# Shaping a minibinder against ClpS, one mutant at a time

The target is the ATP-dependent Clp protease adapter protein ClpS from Rhodobacterales: MQTTQTNLMTSRLTIRAQNDGSDSDIGDQNGDTALATKPKSKTARPPMYKVMLLNDDYTPMEFVVHVLERFFGIGHSGAIELMLTVHKKGLAVVGVFSHEIAETKVMQVMECARQHEHPLQCTMEKE

The starting binder has 72 residues: GKKIIERQIIYLERNISFFDPFIKKTGKPSAYKIIVENLAKFLKKVEKNKKNSPKIKKLKKILKRLKKIIKQ

The two are predicted to dock like this:
Amino acid sequence: MQTTQTNLMTSRLTIRAQNDGSDSDIGDQNGDTALATKPKSKTARPPMYKVMLLNDDYTPMEFVVHVLERFFGIGHSGAIELMLTVHKKGLAVVGVFSHEIAETKVMQVMECARQHEHPLQCTMEKE
Amino acid sequence: GKKIIERQIIYLERNISFFDPFIKKTGKPSAYKIIVENLAKFLKKVEKNKKNSPKIKKLKKILKRLKKIIKQ
């Protein structure tokens, strides 16, 4: 029984799934979760953004492969296949990120391309 | 313009060098096909404009070799 004082038990504060308005337990004690606990779905996920590369007839294929490896962490063979997809389809999604990270990736790619005098275009749009 | 043609020559030369289809290590037939198509399209365009610099002559030789390789 002392068992007794713990209402802290192994409880309460753990990963809670949801507890909608029912009762009460615990892990804890007596203040079983207020039943106004938010479900995870109420803390909405941040929107995600696709980052895309567009094809052109001036940016060398090797540079596009290196951009994919350097800024998107894609292995060499996968980067070649994705670059060929950009060439064949005119554009391809190369990653999906939160808003701030997608903006950073677009800026990094565009800055790198212009520094090497390539007209490669990189853009983002909400998923 | 001449600037656009020179940029396309550089683009074609670097793509050919990157895949180096004459060494056969890439194993990417679709890349060779794309390179041949781009090279043929460019050379057809410059033929209409009657440009035939040494770099264009070199690219014509490369196209001829690549077409033989792809047919095999």

The site on the target combines loop residues, chiefly Asp57, Tyr58, Thr59 and Pro60, with helical ones, including Met61, Glu62, Val65, Ile80, Met83, Leu84 and His87. The binder's first helix runs from the loop onto the helices, and its second lies near the target's Leu84 and His87.

Every structure and binding outcome here is computed, not measured. Each mutant is made from, and compared with, the best design so far, called the baseline. Mutations are always in the binder.

## 1. Positions 19 and 34

Do Phe19 to Val and Ile34 to Gln make this a better binder? No, a far worse one is predicted, with no reliable pose. Phe19 rests on the target's Met61, Ile80 and Met83, and Ile34 on its Met61, Leu84, His87 and Lys88. Shrinking one side chain and making the other polar probably leaves this largely greasy patch poorly covered.

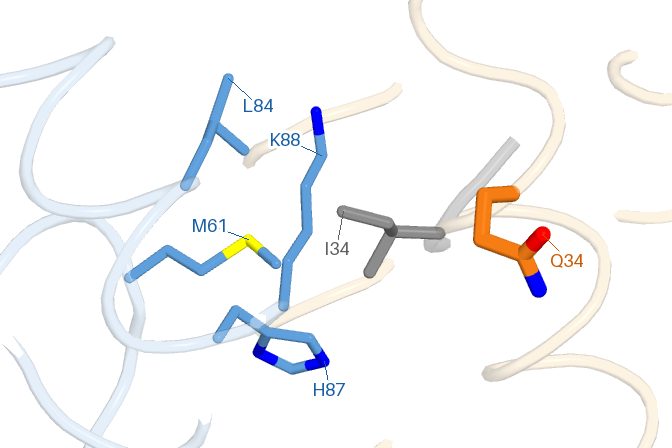
Ile34 to Gln, superimposed near the target's Met61, Leu84, His87 and Lys88, with the old side chain gray, the new orange and target residues blue. These views use one predicted model apiece and draw its polar contacts as dashes; the text follows the consensus of the predictions, so the two can differ.

## 2. Positions 11 and 18

Do Tyr11 to Lys and Phe18 to Tyr leave affinity intact? No, predicted affinity drops sharply, and the binder's placement becomes uncertain. Tyr11 covers the target's loop from Asp57 to Pro60, while Phe18 meets its Glu62 and Val65. The mutations remove one ring and add a hydroxyl to the other, but their effects cannot be separated.

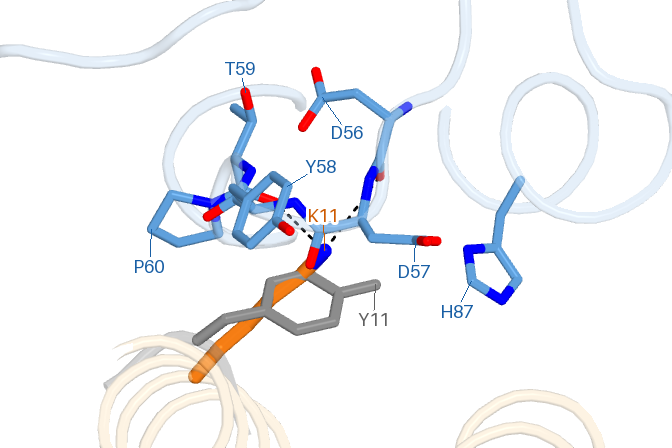
Tyr11 to Lys beside the target's Asp57, Tyr58, Thr59 and Pro60.

## 3. Positions 7, 8, 18 and 19

Verdict on Arg7 to Asn, Gln8 to Asn, Phe18 to Glu and Phe19 to Trp? Strongly detrimental in the model, which finds no convincing complex. The shorter asparagines may fall short of the target's Tyr58, Glu18 may repel its Glu62, and tryptophan may crowd its Met61 and Met83.

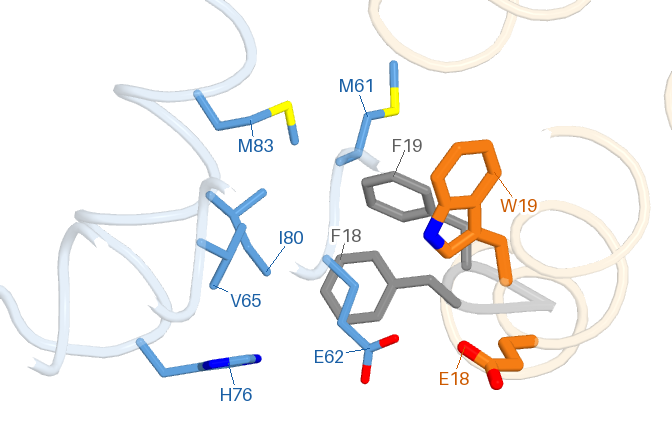
Phe19 to Trp and Phe18 to Glu, superimposed near the target's Met61, Glu62, Val65 and Met83.

## 4. Positions 14, 18, 28 and 31

Do Arg14 to Met, Phe18 to Leu, Lys28 to Tyr and Ala31 to Arg improve the binder? No, it is predicted to be much worse, without a settled pose. Tyrosine cannot replace Lys28's salt bridge to the target's Glu81, and arginine may not fit where little Ala31 meets its Leu84. Side chains touching the target's Pro60, Glu62 and Val65 change too.

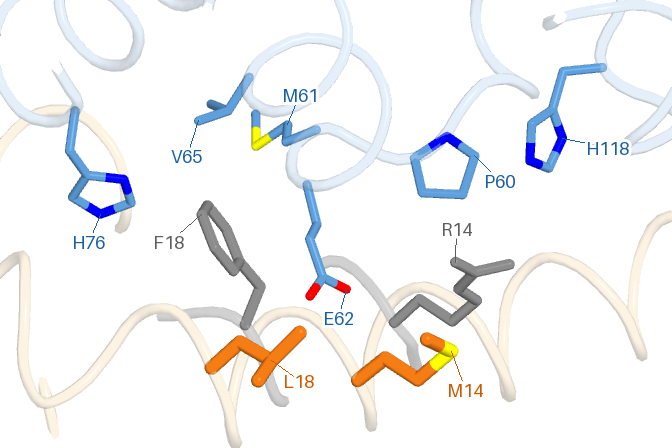
Phe18 to Leu and Arg14 to Met, superimposed near the target's Pro60, Glu62 and Val65.

## 5. Positions 8, 14, 28 and 31

Does affinity survive Gln8 to Met, Arg14 to Gln, Lys28 to Leu and Ala31 to Gln? No, computed affinity falls steeply, and no dependable pose emerges. Again position 28 loses the charge that pairs with the target's Glu81, and position 31 grows beside its Leu84. The changes facing the target's Tyr58 and Pro60 could also contribute.

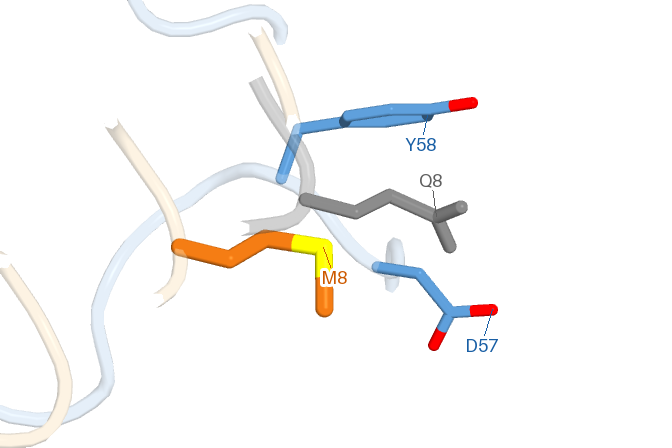
Gln8 to Met, superimposed near the target's Asp57 and Tyr58.

## 6. Positions 8, 11, 14 and 28

Verdict on Gln8 to Lys, Tyr11 to Phe, Arg14 to His and Lys28 to Arg? Very detrimental, by prediction, with the docking left unresolved. Phe11 keeps a ring for the target's loop and Arg28 a charge for its Glu81, so the old contacts offer no obvious explanation.

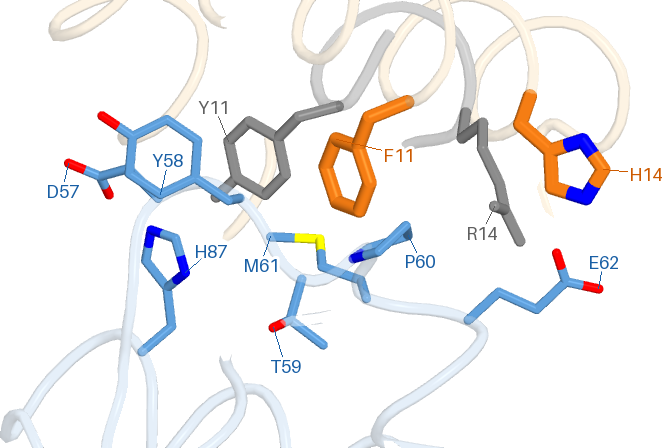
Tyr11 to Phe and Arg14 to His, superimposed along the target's Asp57 to Glu62.

## 7. Positions 4, 8, 15 and 28

Do Ile4 to Leu, Gln8 to Arg, Asn15 to Met and Lys28 to Leu make a better binder? No, the model rates it far worse and cannot place it confidently. Asn15 hydrogen-bonds to the backbone of the target's Met61, a role methionine's side chain is ill suited to. The salt bridge to the target's Glu81 is also forfeited, and two side chains on its Tyr58 change.

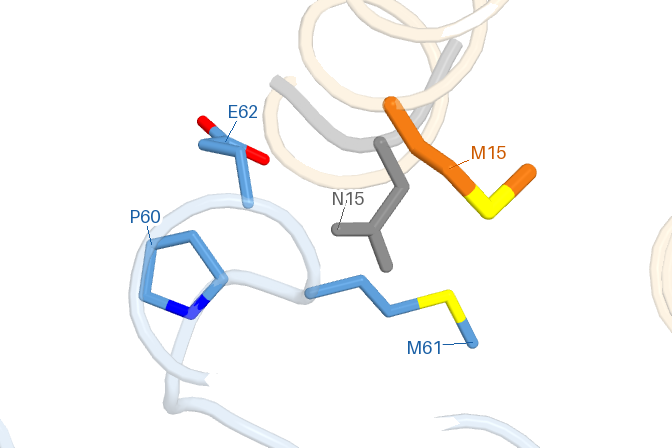
Asn15 to Met beside the target's Pro60, Met61 and Glu62.

## 8. Positions 11, 15, 18 and 46

Do Tyr11 to Lys, Asn15 to Asp, Phe18 to Tyr and Val46 to Phe leave affinity intact? No, predicted affinity actually increases greatly, and this mutant becomes the baseline. Lys11 lies along the target's Asp57, Tyr58 and Thr59, Tyr18 touches its Glu62, and the binder's Ile35 now reaches its Met61. Asp15 keeps the hydrogen bond to that methionine's backbone, perhaps strengthened by its charge.

Lys11 and Tyr18 fare badly by themselves in mutant 2, so the difference lies with Asp15, Phe46 or both. Neither valine nor phenylalanine at 46 steadily touches the target, so any effect there is probably indirect.

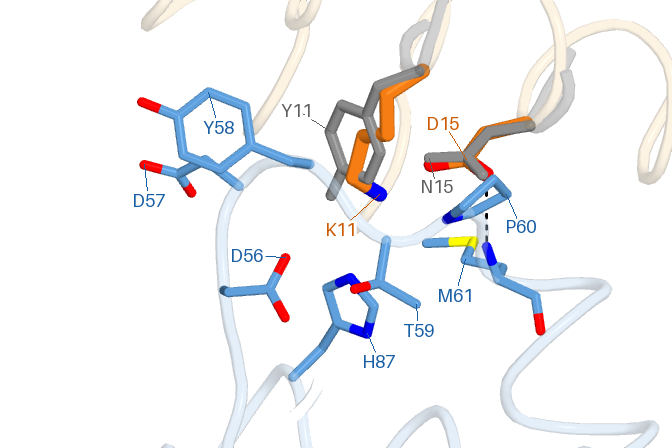
Tyr11 to Lys and Asn15 to Asp along the target's Asp57 to Met61.

## 9. Positions 15, 18 and 34

Verdict on Asp15 to Glu, Tyr18 to Gln and Ile34 to Val? Heavily detrimental in the prediction, with no trustworthy pose. Glutamate's extra carbon may misalign the hydrogen bond to the target's Met61. Gln18 offers no ring to the target's Glu62, and Val34 has less reach toward its Leu84, His87 and Lys88.

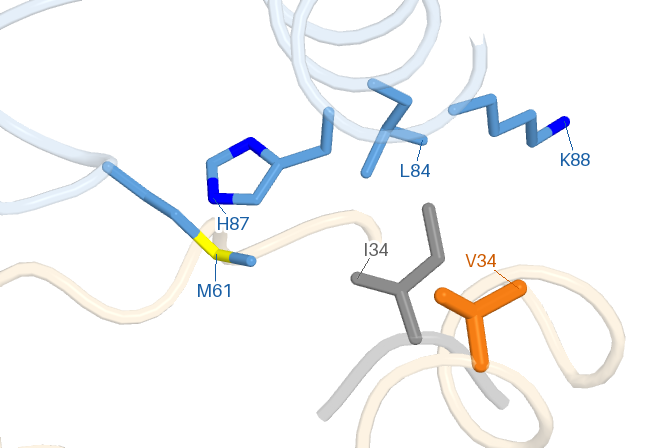
Ile34 to Val, superimposed near the target's Leu84, His87 and Lys88.

## 10. Positions 21, 34 and 38

Do Pro21 to Arg, Ile34 to Asp and Asn38 to Asp make a better binder? Yes, a far better one is predicted, and all three carry forward. Arg21 forms a salt bridge with the target's Glu62, where proline has no steady contact. Asp34 trades packing for a salt bridge with the target's Lys88, and Asp38 turns a glancing contact with its His87 into a hydrogen bond.

The binder's Ile35 spreads onto the target's Leu84 and His87, and Lys11 gains a hydrogen bond to the backbone of its Thr59. Phe19 leaves the target's Ile80 and Met83, and Lys28 leaves its Glu81. Well-matched charges plausibly outweigh these losses, and removing a helical proline may also help.

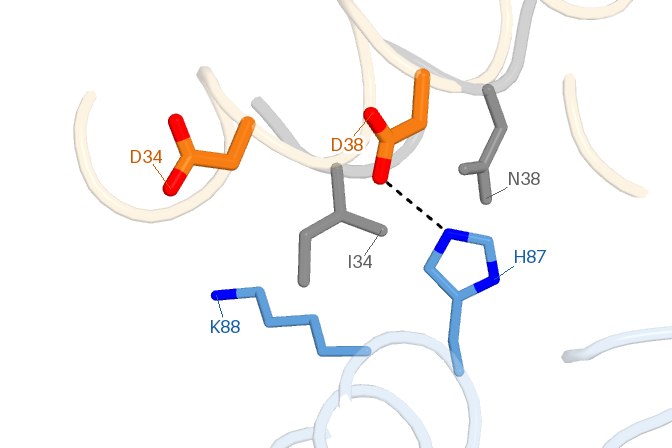
Ile34 to Asp and Asn38 to Asp, superimposed near the target's His87 and Lys88.

## 11. Positions 14, 15 and 22

Is affinity preserved by Arg14 to Tyr, Asp15 to Phe and Phe22 to Met? No, modelled affinity plunges, and the pose becomes doubtful. A phenyl ring cannot make Asp15's hydrogen bond to the target's Met61. That is the likeliest cause, though side chains on the target's Pro60 and Ile80 change too.

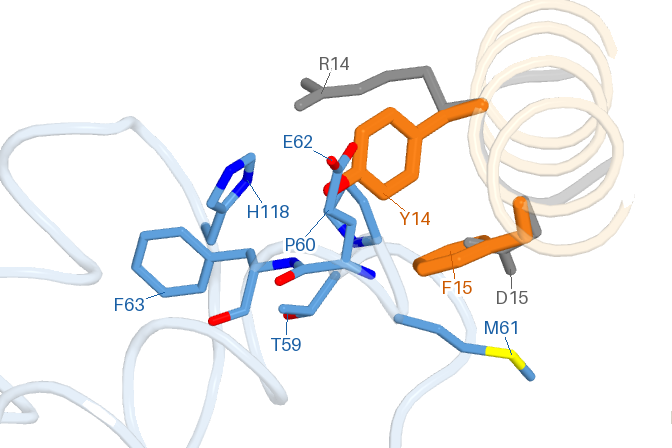
Asp15 to Phe and Arg14 to Tyr, superimposed near the target's Pro60 and Met61.

## 12. Positions 4 and 22

Verdict on Ile4 to Gln and Phe22 to Leu? Beneficial, by prediction, and the pair joins the baseline. Gln4 only grazes the target's Tyr58, which isoleucine packs against, while Leu22 keeps the contact with its Ile80. The binder's Phe19 gains the target's Met83 and Leu84, perhaps because a smaller neighbor lets it settle in.

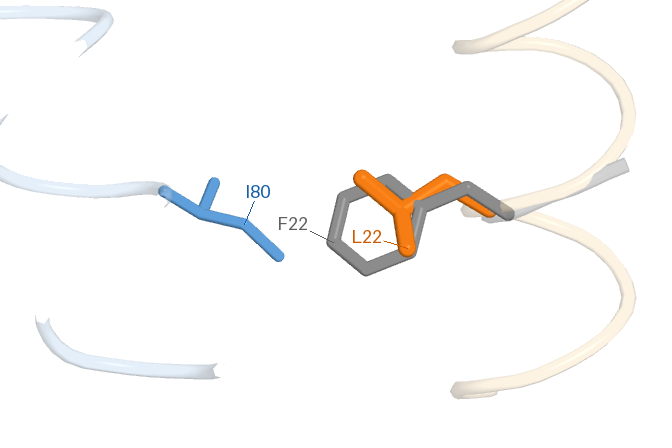
Phe22 to Leu beside the target's Ile80.

## 13. Positions 11, 14, 15 and 21

Do Lys11 to Ile, Arg14 to Gly, Asp15 to Thr and Arg21 to Glu improve the binder? No, a far worse one is expected, with no credible docking. The side chains that hydrogen-bond to the target's Thr59 and Met61 are both replaced, glycine offers little to its Pro60, and Glu21 likely repels its Glu62.

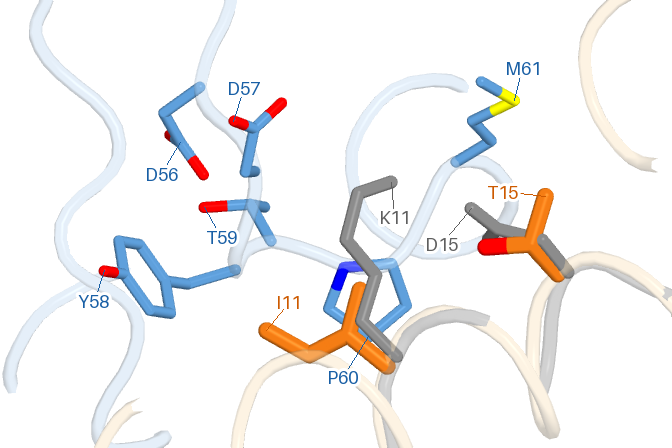
Lys11 to Ile and Asp15 to Thr, superimposed along the target's Asp57 to Met61.

## 14. Positions 14 and 35

Do Arg14 to Phe and Ile35 to Thr leave affinity intact? Yes, predicted affinity is about the same, and the baseline stands. Phe14 rests on the target's Pro60 as arginine does, suggesting that charge is dispensable here. Thr35 keeps the target's Met61 and Leu84 but not its His87. The binder's Tyr32 gains the target's Leu84, while Phe19 loses its Met83.

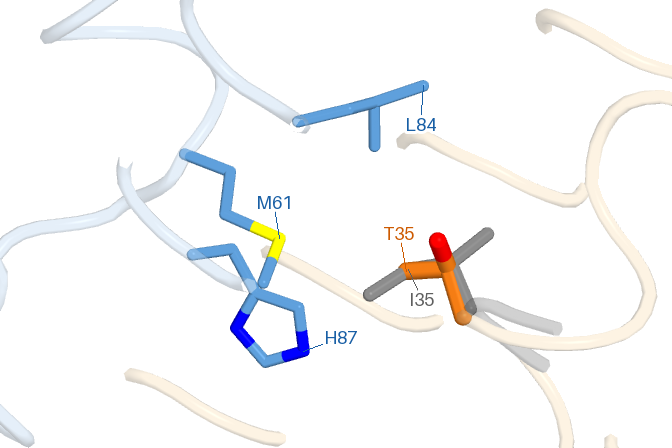
Ile35 to Thr beside the target's Met61, Leu84 and His87.

## 15. Positions 4 and 42

Verdict on Gln4 to Met and Phe42 to Glu? Neutral in the model, so neither is kept. Met4 restores packing on the target's Tyr58, but Glu42 gives up phenylalanine's contact with its Asp57, a fellow acid, and Phe19 slips off its Met83. Gains and losses may cancel.

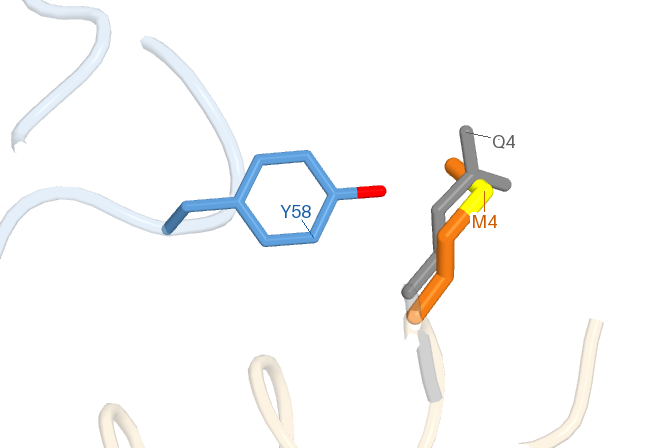
Gln4 to Met beside the target's Tyr58.

## 16. Positions 11, 18, 21 and 22

Do Lys11 to Tyr, Tyr18 to His, Arg21 to Tyr and Leu22 to Glu make a better binder? No, the prediction is far worse, with no stable placement. Tyr21 cannot form the salt bridge to the target's Glu62, and Glu22 brings a charge toward its nonpolar Ile80. Lysine's hold on the target's Thr59 and tyrosine's on its Val65 are also put at risk.

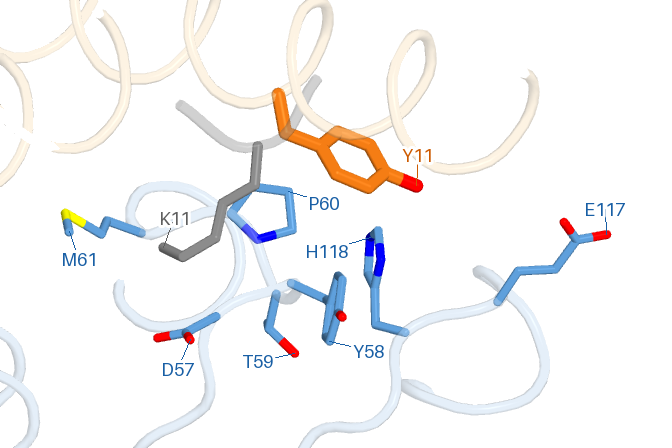
Lys11 to Tyr, superimposed along the target's Asp57 to Met61.

## 17. Positions 7 and 32

Does affinity withstand Arg7 to Lys and Tyr32 to Ala? No, computed affinity drops sharply. Lys7 still lies on the target's Tyr58, and Ala32 loses only a faint touch on its Ile80, so the contacts do not explain the size of the drop. Arginine's flat end may stack better on the target's ring, or Tyr32 may brace the binder's fold.

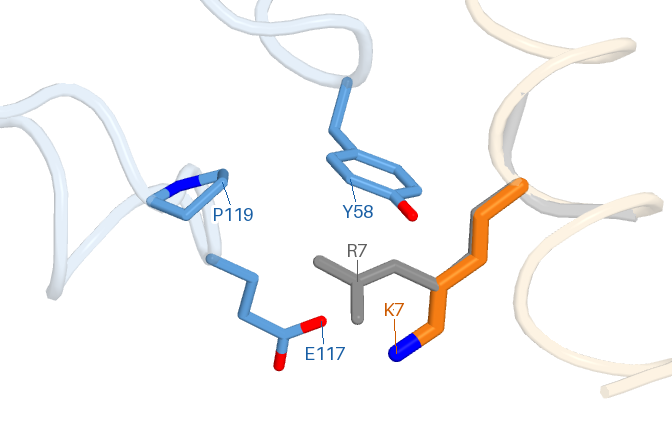
Arg7 to Lys near the target's Tyr58, Glu117 and Pro119.

## 18. Positions 7, 11 and 42

Verdict on Arg7 to Gln, Lys11 to Asp and Phe42 to Trp? Strongly detrimental, as modelled. Gln7 loses the target's Tyr58, and Asp11 loses all steady contact with the loop, plausibly repelled by the target's Asp57. The binder's Gln8 also leaves that aspartate, and Trp42 shifts from it to the target's Met61 and His87.

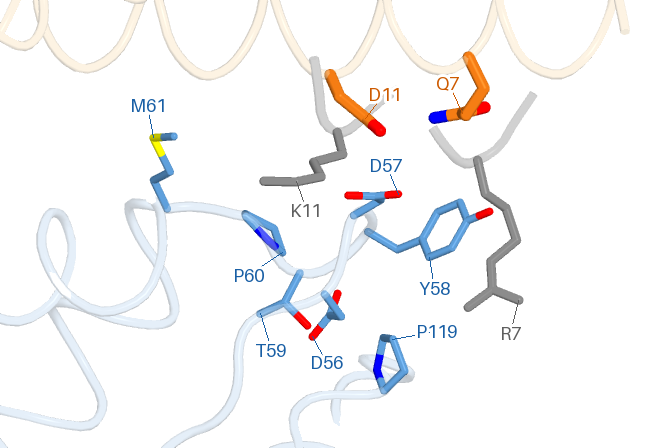
Lys11 to Asp and Arg7 to Gln near the target's Asp57, Tyr58 and Thr59.

## What this target wants

The best design is mutant 12, which also carries the mutations of mutants 8 and 10. It is predicted to bind far better than the starting binder, with a confidently modelled interface.

Its sequence is: GKKQIERQIIKLERDISYFDRLIKKTGKPSAYKDIVEDLAKFLKKFEKNKKNSPKIKKLKKILKRLKKIIKQ

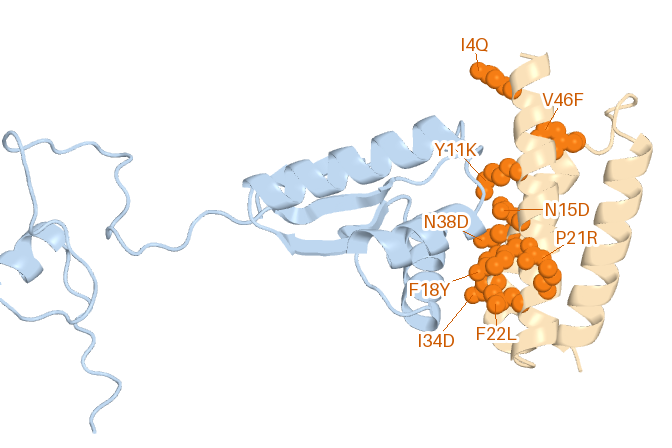
The final complex, with the target pale blue, the binder pale orange and side chains that differ from the start as orange spheres.

Along the target's loop, the predictions favor long polar side chains: Arg7 and Gln8 on its Tyr58, and Lys11 beside its Asp57, hydrogen-bonded to the backbone of its Thr59. Position 15 seems to need a short hydrogen-bond acceptor for the backbone of the target's Met61, with aspartate in the best designs. Position 14 accepts arginine or phenylalanine against the target's Pro60.

On the target's helices, they favor nonpolar packing ringed by matching polar groups. The binder's Phe19, Leu22 and Ile35 together cover the target's Met61, Ile80, Met83, Leu84 and His87, and Tyr18 lies on its Glu62 and Val65. Arg21 pairs with the target's Glu62, and Asp38 hydrogen-bonds to its His87. Asp34 is retained, although its salt bridge to the target's Lys88 is not among the final contacts.

The predictions disfavor acids at binder positions 11, 18, 21 and 22, longer or bulkier residues at 15, resizing Phe19, and changing Arg7 and Tyr32 together. These lessons come from combined mutations, and mutants 2 and 8 show how much a mutation's value can depend on its company.